A nanobody against a C_GCAxxG_C_C family protein

A phenylalanine on one helix, with glutamates and an arginine nearby, marked the binding site on this C_GCAxxG_C_C family protein from Myxococcota. The binder was a nanobody of 118 residues, numbered sequentially rather than by an antibody scheme. All structures here were predicted, and every change in binding came from a model's assessment of those interfaces, not from measurement.

Target sequence: MAESSERALTPDEAAYVAAAREKAFVLYEGAKTPHRSCGIALAETFGVPTPAYQALRRGGITGKGSCGAIRAGEQVLGELLGDPSPTGGVTQGLRDAVSWYQQAWHARMFAGQDKPDVVCDSLVRPHGDFMGPARKAFCTNLAADVAALTAEALCRFATVRPEITRLELG

Starting nanobody: EVQLVESGGGLVQPGGSLRLSCAASDYTADEYSMGWYRQAPGKGREFVAAINFLDVTFYADSVKGRFTISRDNSKNTVYLQMNSLRAEDTAVYYCAAQKFLQIGKLYWGQGTQVTVSS

The predicted pose of the binder on its target:
Amino acid sequence: MAESSERALTPDEAAYVAAAREKAFVLYEGAKTPHRSCGIALAETFGVPTPAYQALRRGGITGKGSCGAIRAGEQVLGELLGDPSPTGGVTQGLRDAVSWYQQAWHARMFAGQDKPDVVCDSLVRPHGDFMGPARKAFCTNLAADVAALTAEALCRFATVRPEITRLELG
Amino acid sequence: EVQLVESGGGLVQPGGSLRLSCAASDYTADEYSMGWYRQAPGKGREFVAAINFLDVTFYADSVKGRFTISRDNSKNTVYLQMNSLRAEDTAVYYCAAQKFLQIGKLYWGQGTQVTVSS
């Protein structure tokens, strides 16, 4: 049963969040498995089909869209909590999860910023060359943080959540 | 809130070595990714190295193979082992921390001077 947004996570839920964080990190970082871009790493972390996430790479391909990881978290929640019928209404679980998720990344990840600029180019610009190690370190942590928030939203608002499966190395 | 204090800077000849330390307080290792930045006179602060919560390391190309970042969580300390030092490594070196779920904020130490002089 999904709990209120104010409750503490149980040890099992904390372990789930940690597993999602680690998996997304490994998928994006690309040393142990081939690199997945930000949105794809989120989708694969939760076992949802990845093709729809291709356009989220580098802020909508162009760098001018929002961070693909942050956007992918919403898409994962929609896939897992939404009504499968294209004519169905917004489920209460999805409404609650997205509201919590948006508040959480706004308030936690960018604390002290009234209107954080999450356009991909804006987020990565302080970290130098897009192909450089500082940007890679930043975006790897960002993907992992978003996966952690997405996992927490599932713990709080999903009736059933997907297993975080082990990566096949090699 | 994490507080960072760097030490280990000094004057060294080219080709020499130094080990920088960053003592962290209010620190839990799985909550932070840690790193080193440097700033030479008249230049912006530049990335040197980072170590994340899984102990995966990242290095600027200019230092790769010469510098090693590590940490000892029993001592709440992050290290930067700097070998084969060059004049262009001269800078103030800053320890930095990025807290889990606070990607938009870096915490900084006060800096320690490294001077490589022939």

At the outset, the nanobody's CDR2 loop covered that phenylalanine, F25, while CDR3 reached the target's M109 and the helix bearing N141 and D145.

Step 1. N52L+F58E+F100I altered both loops. In CDR2, N52 had touched the target's F25, and F58 had met F25, E29, K136 and A137; in CDR3, F100 had lain against R21, D145 and A148. Predicted affinity increased, and all three replacements were carried forward. L52 added contact with A137 and N141, and E58 formed a salt bridge with K136, though close to the like-charged E29. I100 kept only R21, and other contacts with R21 and E22 were lost. No single replacement could be credited.

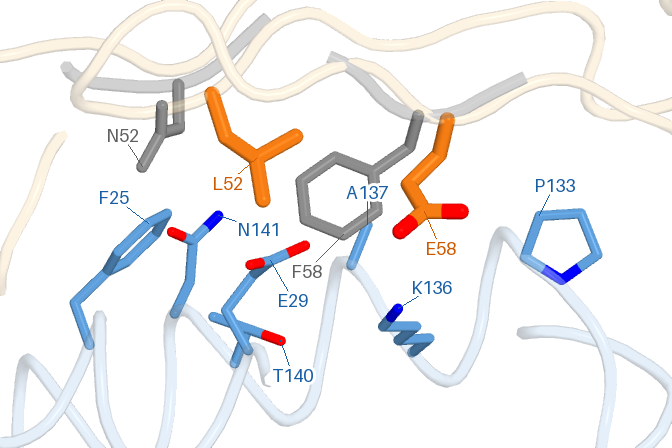
F58E and N52L near the target's F25, E29, K136 and A137, with old side chains gray, new ones orange and target residues blue. Here and below, any dashes link polar atoms that lie close in one sampled model; only those that persist from model to model count as bonds in the text.

Step 2. G104L put a side chain on a CDR3 glycine whose backbone had hydrogen-bonded to that of the target's M109. Predicted affinity was essentially unchanged, and the glycine stayed. L104 reached F110 and F138, but the hydrogen bond disappeared, as did the binder's I103 contact with F110. The gains and losses probably cancelled.

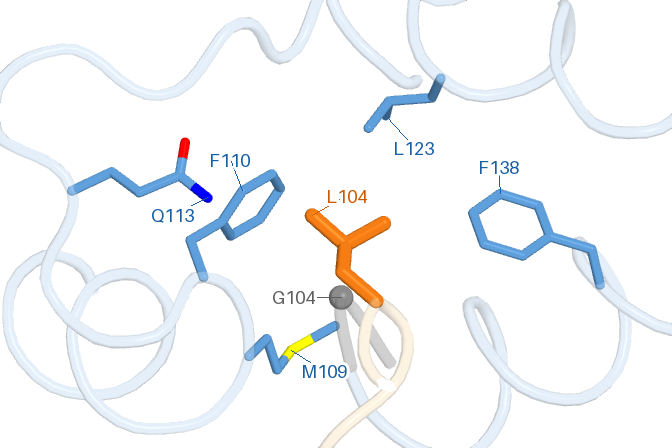
G104L beside the target's M109, F110 and F138.

Step 3. S33T replaced a CDR1 serine hydrogen-bonded to the target's N141. The variant was expected to be a stronger binder and became the best design so far. Threonine kept the same bond, so the contacts did not explain the gain; its branched side chain may have steadied the hydroxyl.

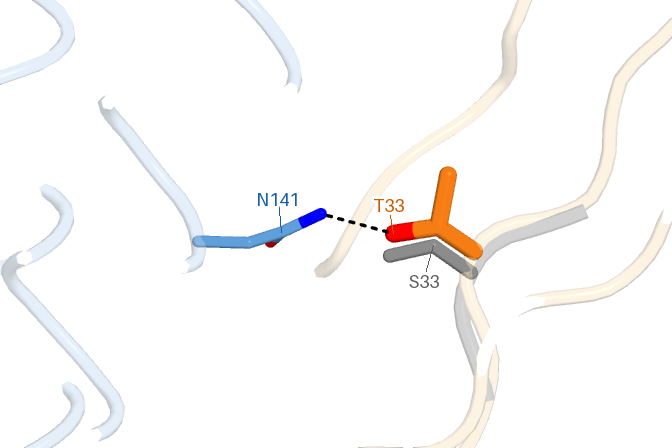
S33T next to the target's N141.

Step 4. L101Y changed a CDR3 leucine that had rested against the target's D145 and L149, with backbone hydrogen bonds to M109 and D145. Predicted affinity decreased, and leucine was retained. Tyrosine preserved those interactions and added A148, while the binder's E58 lost touch with P133. The larger ring may have shifted the nanobody's seating.

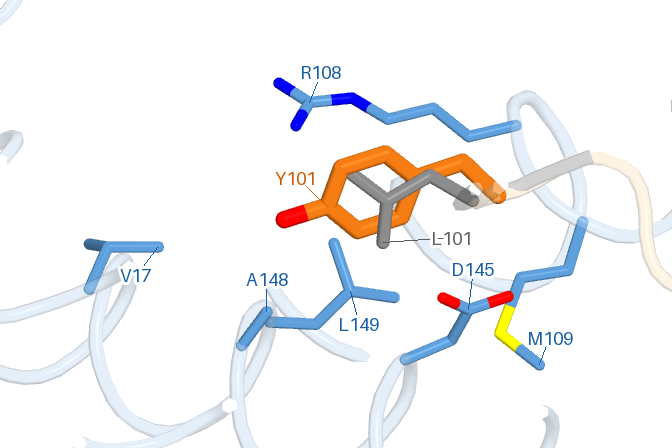
L101Y among the target's M109, D145, A148 and L149.

Step 5. F53L+L101G+I103V shrank three side chains. F53 in CDR2 had touched the target's E22 and F25, L101 had met M109, D145 and L149, and I103 in CDR3 had nestled among M109, F110, F138, N141 and L142. This design was expected to be a much weaker binder and was dropped. V103 kept all its partners, but L53 lost E22, and G101 held only the backbone bond to D145. The losses at 101 were a plausible cause, though not an isolated one.

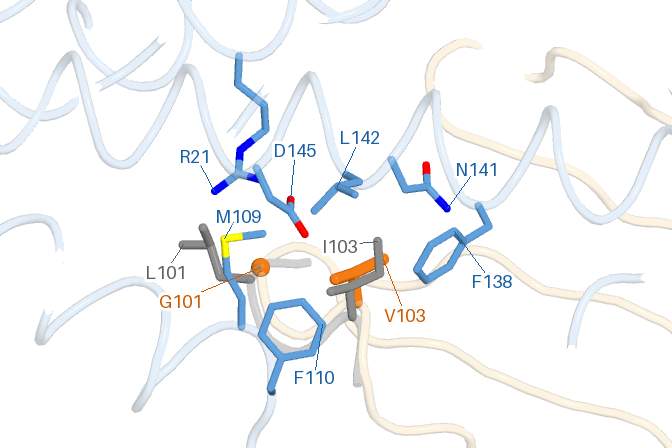
I103V and L101G with the target's M109, F110, F138, L142 and D145.

Step 6. L52F+L101T+G104L involved L52, by then against the target's F25, A137 and T140, and two CDR3 residues whose backbones bonded to M109. Predicted affinity fell sharply, and the variant was set aside. It could not be placed reliably on the target. Since G104L alone had been neutral, crowding at 52 or the shorter, polar side chain at 101 seemed likelier causes.

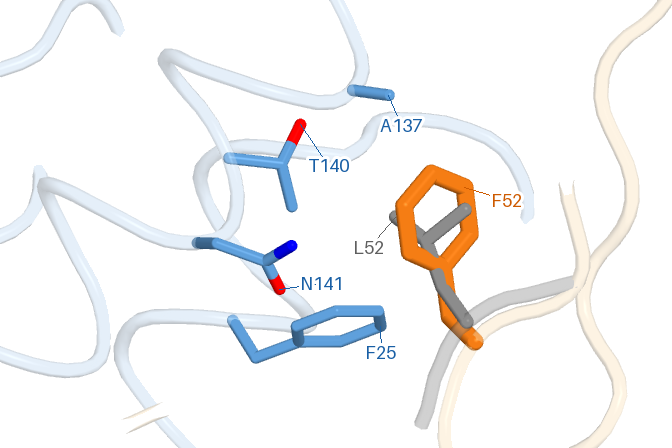
L52F laid onto the earlier design's pose, near the target's F25, A137, T140 and N141.

Step 7. V56G removed a CDR2 side chain that had leaned on the target's F25 and E29. A much weaker binder was predicted, so valine stayed. Glycine only grazed E29 and left F25 altogether. Although the binder's E58 no longer sat close to E29, the lost cover over the ring, and perhaps a looser loop, apparently mattered more.

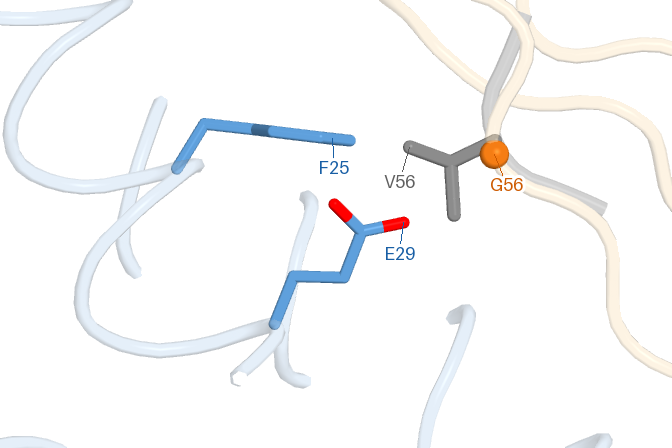
V56G beside the target's F25 and E29.

Step 8. L54V shortened a CDR2 leucine that had only brushed the target's E22, F25 and V26. Predicted affinity decreased greatly, and the replacement was discarded. Valine made no consistent contact with the target. Such light contacts hardly explained so large a loss; branching next to the backbone may also have disturbed the loop.

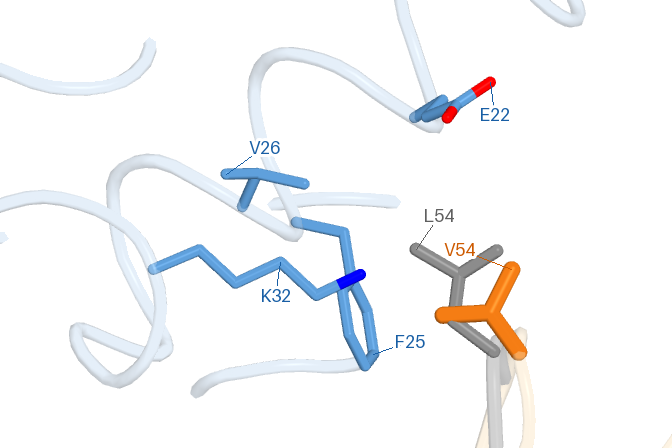
L54V near the target's E22, F25 and V26.

Step 9. L52D+F53D+Q98R introduced three charges. L52 and F53 had both lain against the target's F25, with F53 also meeting E22, while Q98 in CDR3 had skimmed F138 and N141. The result was expected to be a far weaker binder and was not kept. No dependable binding arrangement emerged. Aspartates would plausibly be costly to bury against an aromatic ring and near E22, though the arginine might also have contributed.

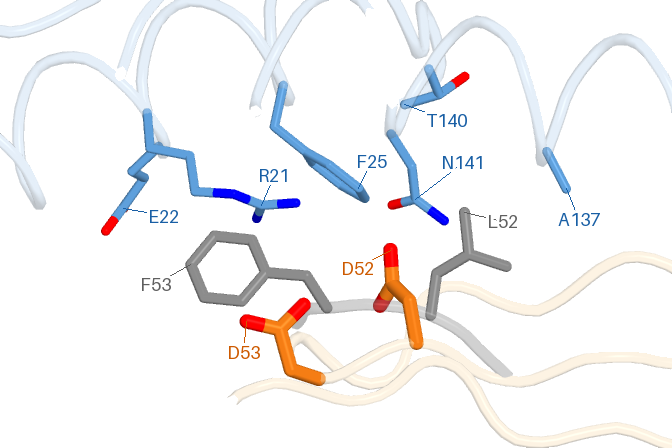
L52D and F53D laid onto the earlier design's pose, around the target's R21, E22 and F25.

Step 10. F53T exchanged the binder's ring against the target's E22 and F25 for a small polar group. Predicted affinity declined, and phenylalanine remained. Threonine made only glancing contact with R21 and F25. The binder's L54 gained contact with E22, but apparently could not make up for the ring's broad surface.

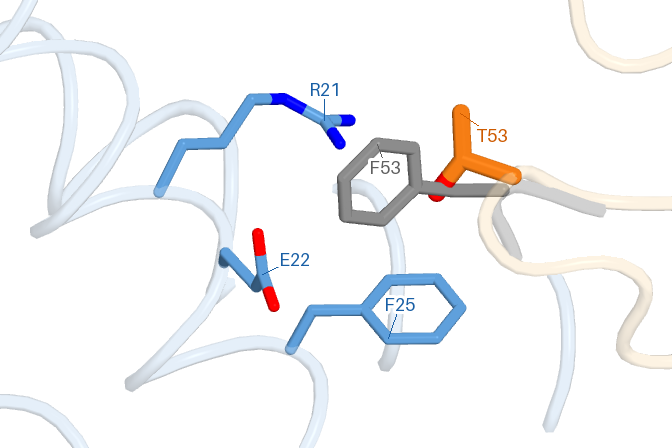
F53T facing the target's R21, E22 and F25.

Step 11. L54F+Y59E+L101I changed two lightly engaged CDR2 residues, L54 near the target's F25 and Y59 near P133, along with the leucine against D145 and L149. Predicted affinity dropped steeply, and none was adopted. The variant's position on the target was uncertain, so neither the altered shapes nor the new charge could be singled out.

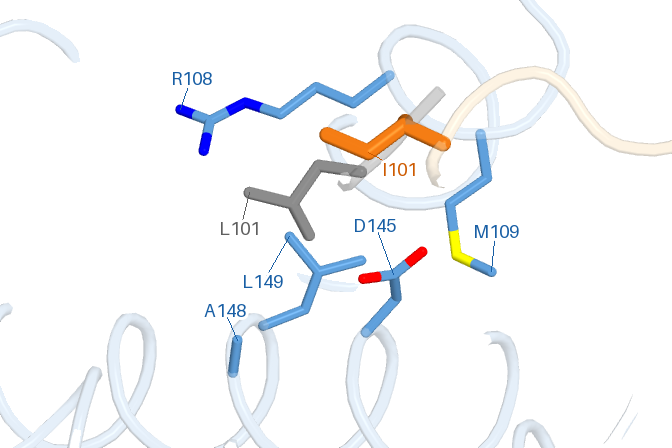
L101I near the target's R108, M109, D145 and L149.

Step 12. I100F restored the original CDR3 residue in place of an isoleucine that touched only the target's R21. Predicted affinity increased, making this the best design so far. The ring again spanned R21, D145 and A148. The binder's D30 regained its backbone hydrogen bond to R21, F53 met R21, and L54 settled against E22. Bridging the two helices probably seated the neighboring loops too, and step 1 had likely gained despite F100I.

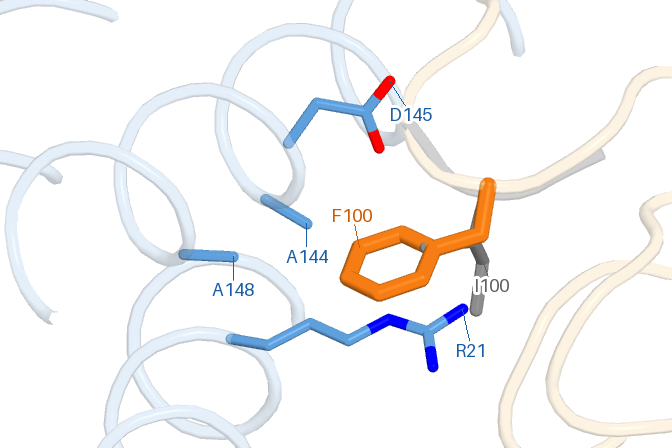
I100F between the target's R21, D145 and A148.

Step 13. L54I rearranged the branching of the leucine now lying against the target's E22 and F25. The variant was expected to be a weaker binder, and leucine was kept. Isoleucine held F25 but lost E22. As with valine, a branch close to the backbone seemed to fit less well.

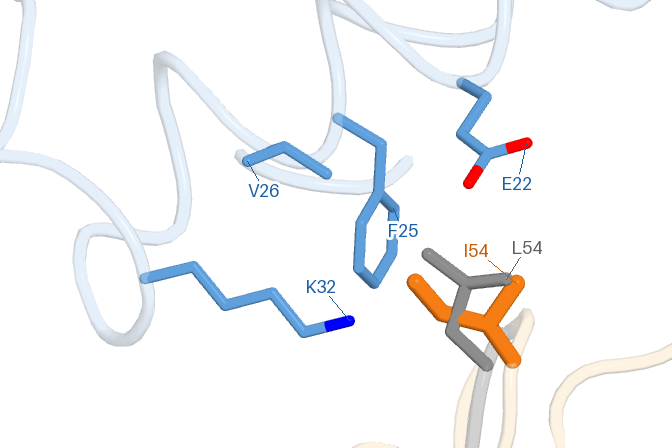
L54I beside the target's E22, F25 and V26.

Step 14. F100E put a carboxylate where the binder's ring had bridged the target's R21, D145 and A148. Predicted affinity decreased markedly, so the ring stayed. No trustworthy complex was obtained. Glutamate might have paired with R21, but it gave up the flat aromatic surface and probably faced repulsion from D145.

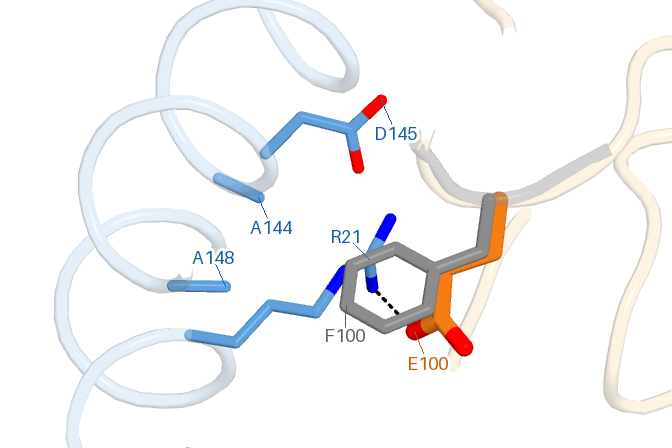
F100E near the target's R21, D145 and A148.

Step 15. E58Y replaced the binder's glutamate, which had touched the target's P133 and formed a salt bridge with K136 near E29. Predicted affinity remained about level, and glutamate was retained. Tyrosine hydrogen-bonded to E29 and lay along P133, K136 and A137. That fit, with relief from the like charge, seemed to offset the lost salt bridge.

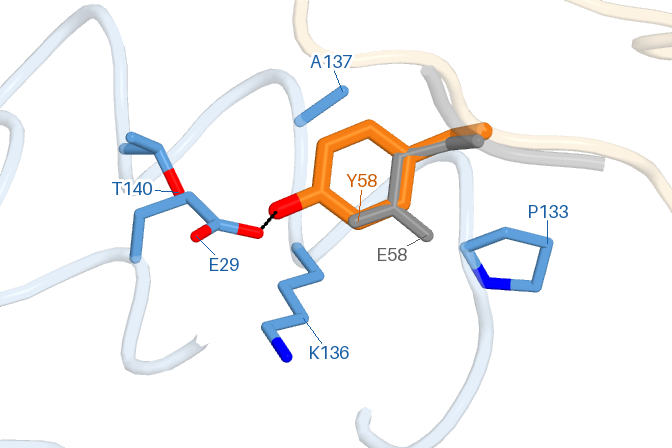
E58Y among the target's E29, P133, K136 and A137.

The best design overall came from step 12 and differed from the start by S33T+N52L+F58E. It was expected to be a much stronger binder, and its interface was predicted with confidence.

Final nanobody: EVQLVESGGGLVQPGGSLRLSCAASDYTADEYTMGWYRQAPGKGREFVAAILFLDVTEYADSVKGRFTISRDNSKNTVYLQMNSLRAEDTAVYYCAAQKFLQIGKLYWGQGTQVTVSS

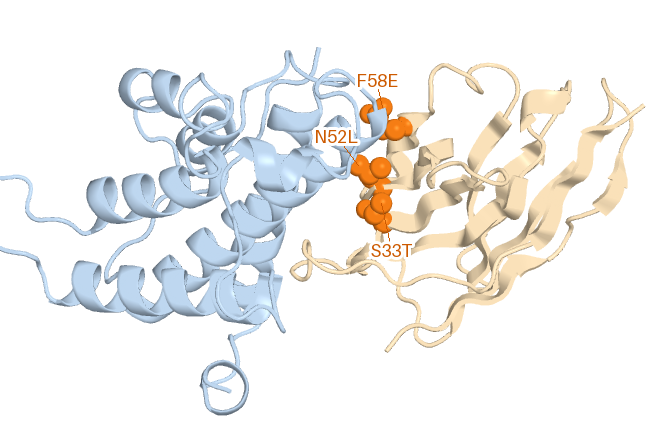
The final complex, with the target pale blue, the binder pale orange and side chains that differ from the start as orange spheres.

For this target, the predictions favored nonpolar cover around F25, supplied by the binder's L52, F53, L54 and V56, and a phenylalanine at 100 bridging R21 to D145 and A148. They preferred threonine to serine at 33, opposite N141, and leucine at 101, against L149. The binder's I103 filled the largely hydrophobic patch around F110, F138 and L142, though it was never varied alone, and the CDR3 backbone bonded to M109. Position 58 accepted glutamate or tyrosine, and 104 glycine or leucine. The predictions argued against small side chains at 53 and 56, valine or isoleucine at 54, tyrosine at 101 and glutamate at 100, and less conclusively against acidic residues over F25.